Side chain choices in a minibinder for an AraC family regulator

The binder covers a patch of helices and loops on a bacterial helix-turn-helix transcriptional regulator of the AraC family, where nonpolar side chains lie among charged and polar ones. No experiments stand behind the structures or binding outcomes described here; both are computed predictions.

Target sequence: METRKLEKIRALVGEVSEEQLKYVDCFVGDGIGLFIPAVGPCLYAITRDHSHPAYSFVLTFDDKGNFQAKGKNITPAPGEVVAIDPGSLHHEVPGQEQSRYIAILISHTLHDREARQYDLAGKAYDFHRFFPGPELINLLKEFMTEHEAGLPGGEAVLAAVSIRITHSILRAAHGVNSSAPHISNRIEINRVVEYLHRRYGEKVTVDKMATVAAMSPSHFSRVFRKETGLSPMNYLIDLRLAKARRLLVSGETCVTSVALRCGFASHSHFTDTFRKRFGCPPSDVMTTVKAG

Starting minibinder, 88 residues: MSLEEKKERIRKILKENPDAVEELEKEGKIKFVMLIGPMLLFLLEDGEVWFFVPRKKMFDKVSFLKKEDFEDLAERYGGSFPIEEALE

Backbone model:
């Protein structure tokens, strides 16, 4: 791990070694960090009570999250954020299955600077629970993607996204966001979107998507289209095509293999749909076969 | 989960993953094992702690955990077992 990256992590997390972070995916910018356990429970988080110099906002995706702080068990609902003040002792309680979550740490400096606009001086979160705004998941993905890309201007982009993440959290935490039913539907739809991004290469049905959203199939299809602009299956097809194009541009030479890996059952359907979406056949974006 | 249920679950995991035990024995003599969430922690005779995650077929040394940390985790999360009992 780069020395500069570790310094940014320590400013948020506190004293921690590279070994303690070995199995945690870390995405860090100036004043903000995203931390995702990659292999089983985070042993650092479950060993004993700990605290951080930063604010912590733990977004749990499943119903398996369990945290303990002095005399309280905190079991967030799927999609719920738990807000933890700097210096607050807590630890994760391991269940039989791994909880899937993102810990969003925001420095005291960044948080409090931006929070002035909310007239919130001196109010602690005290493990306050809330559902995030509809944009938060996409902002987190944008942050992680930019962090990994290493492109020119990346630090400036990360800084801008960090401010957007901070305000998204502040608005949701303090109730200046949209109505709860609309926000709830967006979170459920974003959970399906996240599921699709991980499972697009497998067989995926609208019934399964609806189950992930905890909705009936007909209700799910209407809400999904309202929130994303596409039907669930058209969204999945578009995602598969984008992934397939990336593989072909990057040097994959077998169209049939790319189609199958991206979840298309028919080469001809893939080719026709690809042409409709991109204006050219898959062969036009491939790296050419080397001439003898 | 009862103590006996945890022991039986550990036995099942080890039976399904005999290569993990064999590989870890090359690092040192295993003394104790515990189930913590979806993974196993092992305490070796020299005080080293190792983890194993069955679903990922992955194990590694945990140098920041000492014997005392293993014992504290065992007390909090349902006990540890001599490896001999877990391998029955």

All substitutions are in the binder. Each variant is built from and compared with the reference, meaning the best design so far.

Problem. Binder loop residue Ser63 hydrogen bonds to target Glu19 through its backbone and side chain. Is binding lost with S63R?

Solution. No, predicted binding is preserved, and the reference stays. Arg63 forms a salt bridge with target Glu19 but nears the target's positive Lys22, so attraction and repulsion may cancel.

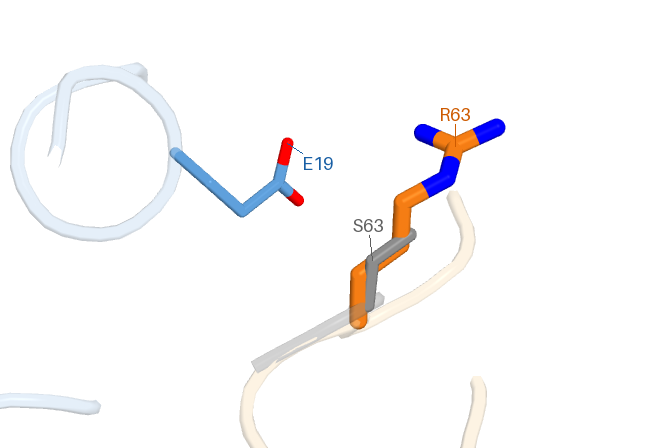
S63R beside target Glu19, with the old side chain gray, the new one orange and target residues blue. Dashes in these pictures mark polar contacts in a single prediction; the text counts only contacts that most of the models share.

Problem. Binder Lys61 in strand 4 grazes target Glu19, loop residue Val62 rests on target Leu43, and Tyr77 in helix 3 meets target Pro94. Does the K61M/V62T/Y77D variant lose affinity?

Solution. Yes, predicted affinity falls sharply, and the variant is dropped. No reliable pose emerges. Added polarity at two nonpolar contacts may be responsible, but the effects cannot be separated.

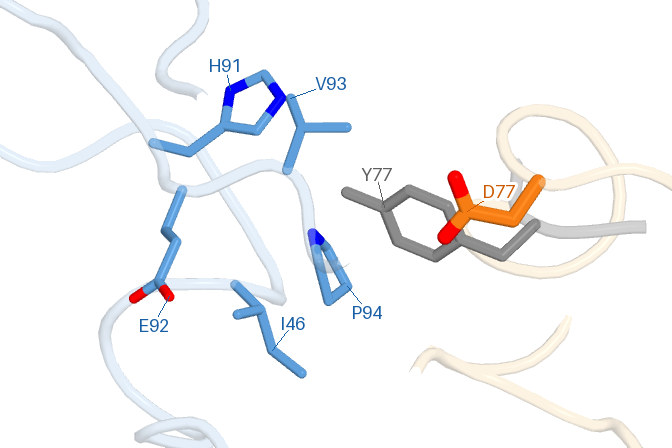
Y77D with target Ile46 and His91 through Pro94.

Problem. Binder Ile36 in strand 1 touches target Ile46 and Pro94, loop residue Phe64 touches target Glu19, Gln20 and Leu43, and Tyr77 meets target Pro94. What happens to binding with I36M/F64Y/Y77F?

Solution. Predicted binding stays put, as does the reference. Met36 keeps the same partners, Tyr64 loses target Leu43, and Phe77 adds target Ile46. Binder Pro38 and Leu73 pick up target Glu97 and Thr47, respectively. These conservative changes probably retain enough of the original fit.

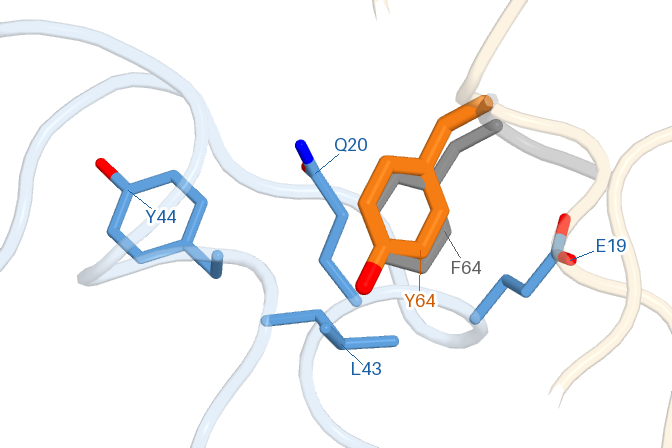
F64Y with target Glu19, Gln20, Leu43 and Tyr44.

Problem. Binder Arg9 in helix 1 only brushes target Gln96. Is binding lost with R9T?

Solution. No, modelled binding is preserved, and the reference stands. Thr9 has no lasting target contact, and there was apparently little to lose.

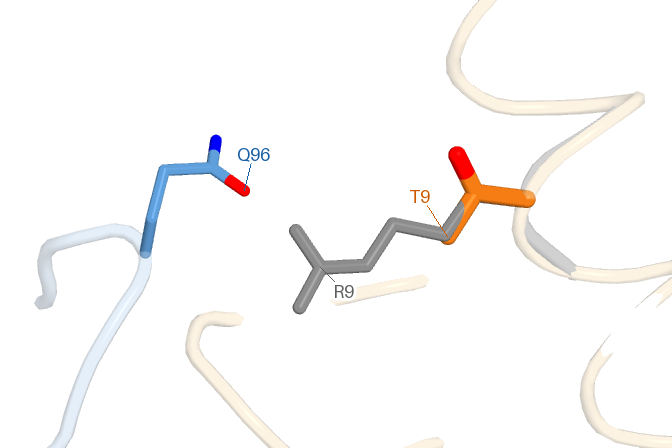
R9T with target Gln96.

Problem. The binder's loop residue Phe64 lies against target Glu19, Gln20 and Leu43. Does the F64Q variant lose affinity?

Solution. Yes, much of the predicted affinity is lost, so Phe64 stays. The variant has no dependable pose. A flexible, polar glutamine probably cannot replace the broad ring that spans these helical target residues.

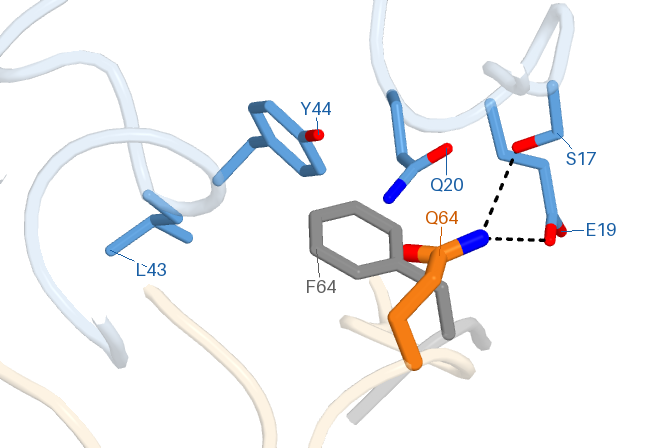
F64Q with target Glu19, Gln20, Leu43 and Tyr44.

Problem. Met1, at the binder's amino terminus, leans on target Gln96. What happens to binding with M1Q?

Solution. Computed binding holds steady, and the reference is unchanged. Gln1 only skims target Gln96, suggesting that this contact contributes little.

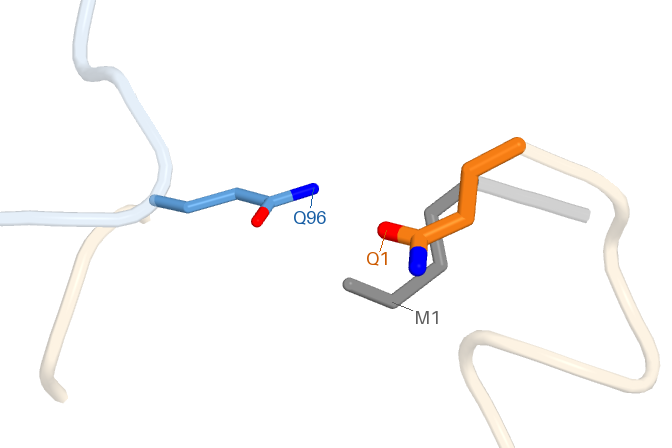
M1Q with target Gln96.

Problem. Binder loop residue Leu65 contacts target Thr47, and Tyr77 in helix 3 contacts target Pro94. Is binding lost with L65I/Y77Q?

Solution. No, predicted binding improves, and this variant becomes the reference. Ile65 meets target Leu43 instead, and Gln77 keeps target Pro94, while binder Asp60 stops packing against target Tyr23. Pairing isoleucine with leucine may bury more nonpolar surface, though neither substitution is tested alone.

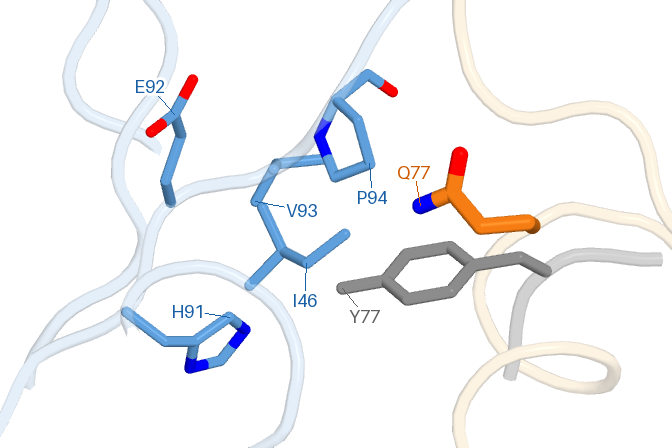
Y77Q with target Ile46 and His91 through Pro94.

Problem. Binder Leu73 in helix 3 lightly touches target Ile46. Does the L73H variant lose affinity?

Solution. Yes, predicted affinity drops steeply, and Leu73 is retained. No credible pose is found. So light a contact does not explain the loss; leucine may help seat its helix in a way that the more polar histidine cannot.

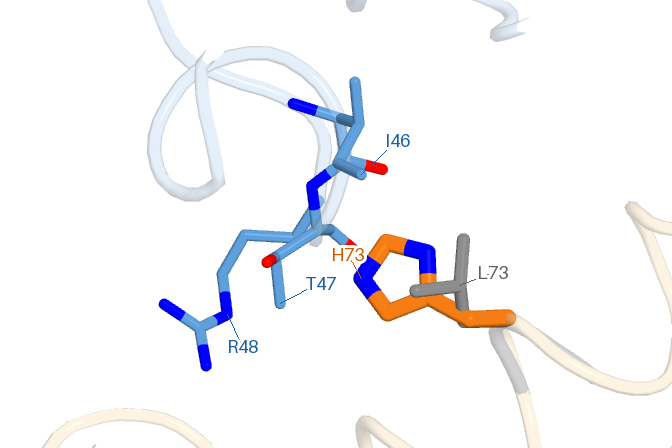
L73H overlaid beside target Ile46, Thr47 and Arg48.

Problem. In binder helix 3, Asp69 touches target Thr47 and forms a salt bridge with target Arg48, while Arg76 hydrogen bonds to the target backbone at Ile46 and Thr47. What happens to binding with D69E/R76N?

Solution. Predicted binding decreases greatly, and the reference stands. The variant cannot be placed reliably. Glutamate is longer than aspartate and asparagine much shorter than arginine, so either could spoil polar contacts that depend on reach.

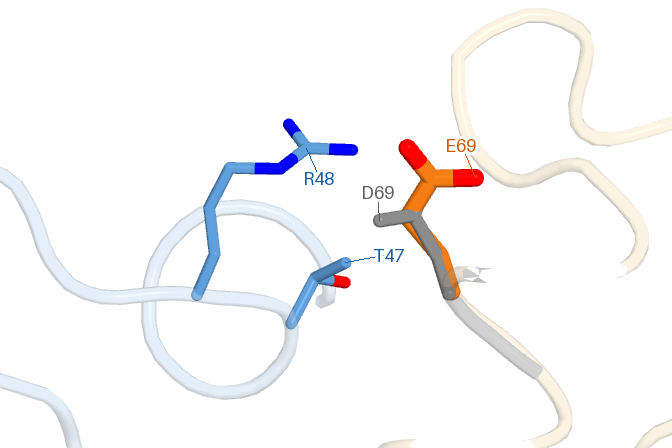
D69E overlaid beside target Thr47 and Arg48.

Problem. Binder Met34 in strand 1 has no persistent target contact. Is binding lost with M34A?

Solution. No, modelled binding strengthens, and Ala34 joins the reference. It too lacks a stable target contact. Binder Val53 gains target Gly40 and Asp60 again packs against target Tyr23, while Ile36 eases away from target Ile46 and Pro94. The smaller side chain may let the binder's sheet settle differently.

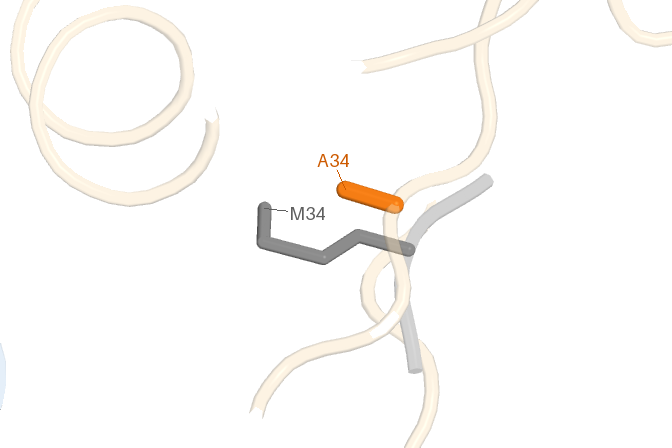
M34A, with no target residue close enough to draw.

Problem. Binder Ile36 in strand 1 now only grazes target Ile46 and Pro94. Does the I36V variant lose affinity?

Solution. No, predicted affinity is preserved, and the reference keeps Ile36. Valine makes the same faint contacts, so isoleucine's extra carbon seems dispensable.

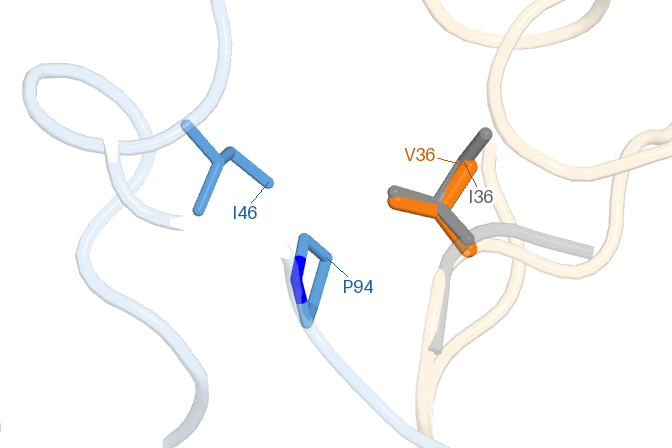
I36V with target Ile46 and Pro94.

Problem. Binder Val53 in strand 3 sits against target Val39 and Gly40, and loop residue Ile65 against target Leu43. What happens to binding with V53I/I65L?

Solution. Computed binding decreases, and neither substitution is kept. Ile53 scarcely meets valine's partners, Leu65 returns to target Thr47, and binder Met39 loses target Pro41. Either change could disturb the fit, suggesting that shape matters even among similar nonpolar residues.

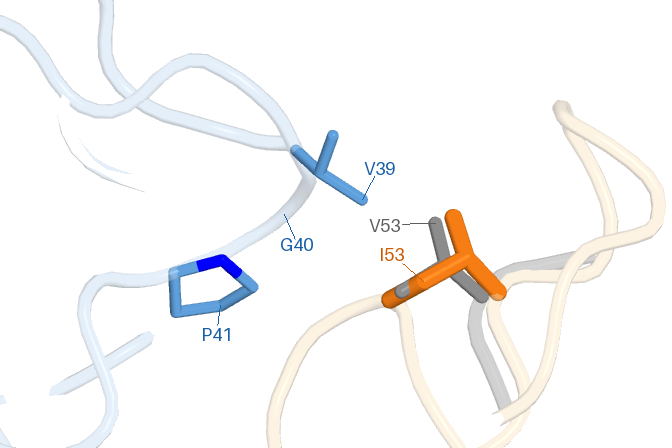
V53I with target Val39, Gly40 and Pro41.

Problem. Binder Ile36 brushes target Ile46 and Pro94, Met39 in strand 2 contacts target Pro41 and Leu43, and loop residue Lys56 hydrogen bonds to the backbone of target Ala38. Is binding lost with I36V/M39I/K56V?

Solution. No, predicted binding improves, and all three substitutions enter the reference. Val36 keeps the faint contacts, and Ile39 retains only target Pro41. Val56 packs against target Leu247, the backbones of Val56 and binder Lys57 hydrogen bond to target Arg261, and binder Arg55 bonds to target Tyr200. Since I36V alone was neutral, the gain probably involves the other two, plausibly through this newly engaged surface.

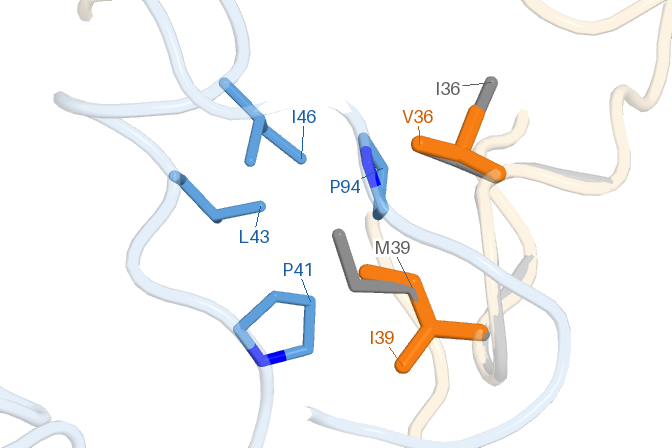
M39I/I36V overlaid beside target Pro41, Leu43, Ile46 and Pro94.

Problem. Binder loop residue Pro38 contacts target Pro41, Glu97 and Gln98, and Val56 engages target Leu247 and Arg261. Gln77 in binder helix 3 touches target Pro94 and hydrogen bonds to its backbone. Does the P38D/V56Y/Q77I variant lose affinity?

Solution. Yes, the predicted loss is large, and the reference stays. Asp38 makes only glancing contacts, Tyr56 shifts to target Val39, and Ile77 touches target Pro94 without the hydrogen bond. Binder Arg55 also loses its bond to target Tyr200. Several anchors seem to weaken together, so no single substitution takes the blame.

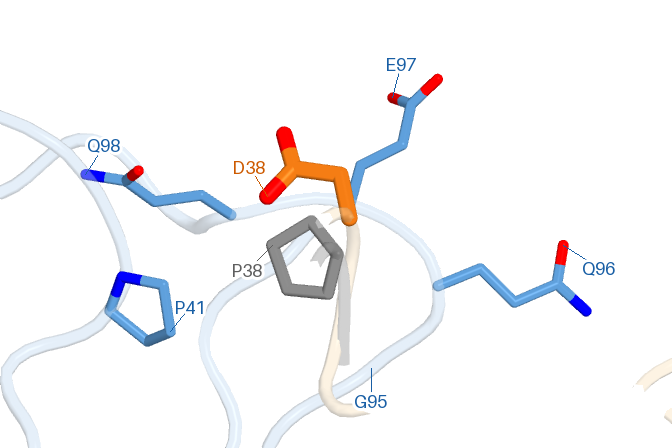
P38D with target Pro41 and Gly95 through Gln98.

Problem. In binder strand 3, Phe51 lies against target Tyr23 and Leu43, and Val53 against target Val39. What happens to binding with F51L/V53A?

Solution. Modelled binding decreases sharply, and the variant is discarded. Both smaller side chains hardly reach those partners, probably leaving a nonpolar patch underfilled.

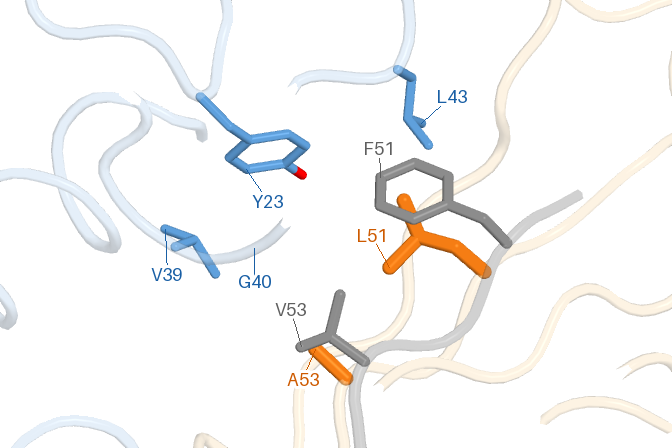
F51L/V53A with target Tyr23, Val39, Gly40 and Leu43.

Problem. In a binder loop, the Ser63 backbone hydrogen bonds to target Glu19. Phe64 contacts target Glu19, Gln20 and Leu43, and its backbone bonds to target Arg48. Is binding lost with S63E/F64H?

Solution. Yes, predicted binding declines, and the reference stands. Glu63 keeps the backbone bond. His64 hydrogen bonds to target Glu19 but loses target Leu43 and Arg48. The smaller, more polar ring may fit less well, though added negative charge near target Glu19 could contribute.

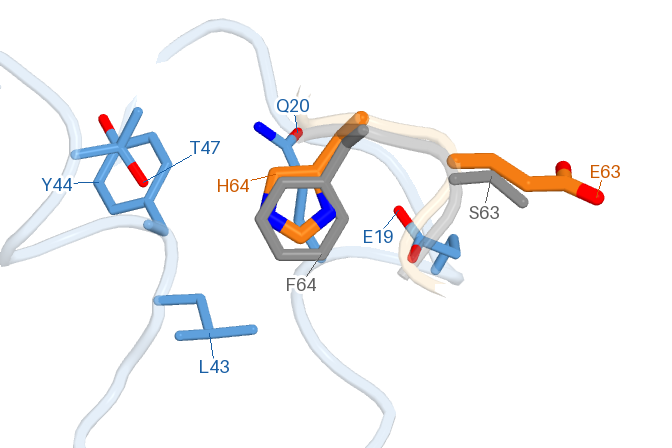
S63E/F64H with target Glu19, Gln20 and Leu43.

Problem. Binder loop residue Gly37 skims target Pro94, Gly95 and Gln96, while Gln77 touches target Pro94 and bonds to its backbone. Does the G37R/Q77M variant lose affinity?

Solution. Yes, computed affinity falls greatly, and neither change is kept. Arg37 contacts target Gln96 and bonds to its backbone, but Met77 loses the bond to target Pro94. Binder Pro38 loses target Pro41, and Arg55 its bond to target Tyr200. Replacing glycine may distort the loop, although the missing glutamine could also matter.

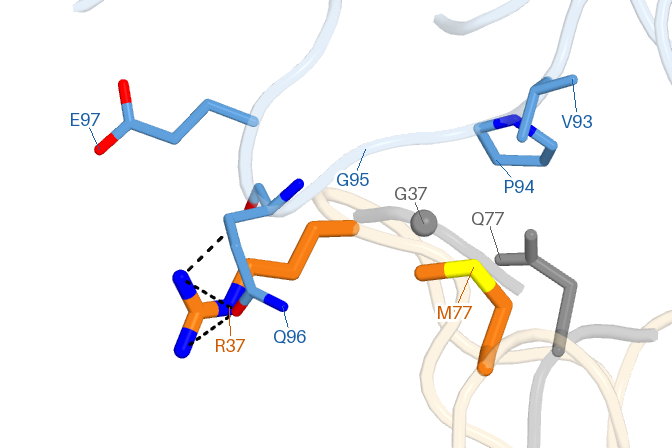
G37R/Q77M with target Val93 through Glu97.

The best design overall carries M34A/I36V/M39I/K56V/L65I/Y77Q. It is predicted to bind far better than the starting design, with a confidently modelled interface.

Final sequence: MSLEEKKERIRKILKENPDAVEELEKEGKIKFVALVGPILLFLLEDGEVWFFVPRVKMFDKVSFIKKEDFEDLAERQGGSFPIEEALE

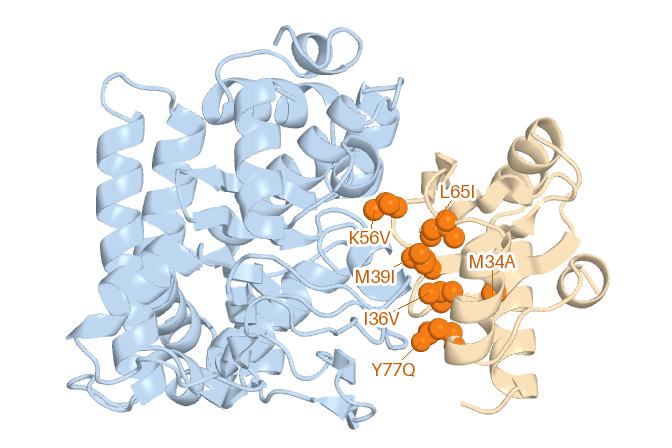
The final complex, with the target pale blue, the binder pale orange and side chains that differ from the start as orange spheres.

The predictions favor closely fitted nonpolar side chains over target Tyr23, Val39, Pro41 and Leu43. On the binder, that means large aromatic rings at 51 and 64, valine at 53 and isoleucine at 39 and 65, supported by Pro38, Met58 and Val62. They also favor a small residue at binder position 34, and valine at 56 facing target Leu247.

Around this core, the favored design has polar groups of suitable reach: binder Asp60 for target Lys22 and Tyr23, Asp69 for target Arg48, Arg55 for target Tyr200, and Arg76 and Gln77 for the target backbone. Binder positions 1, 9, 36 and 63 tolerate some change. The predictions argue most directly against glutamine at binder position 64 and histidine at 73. From combined substitutions, they also caution against shrinking 51 and 53, altering the reach of 69 and 76, or putting charged residues in place of binder Gly37 and Pro38.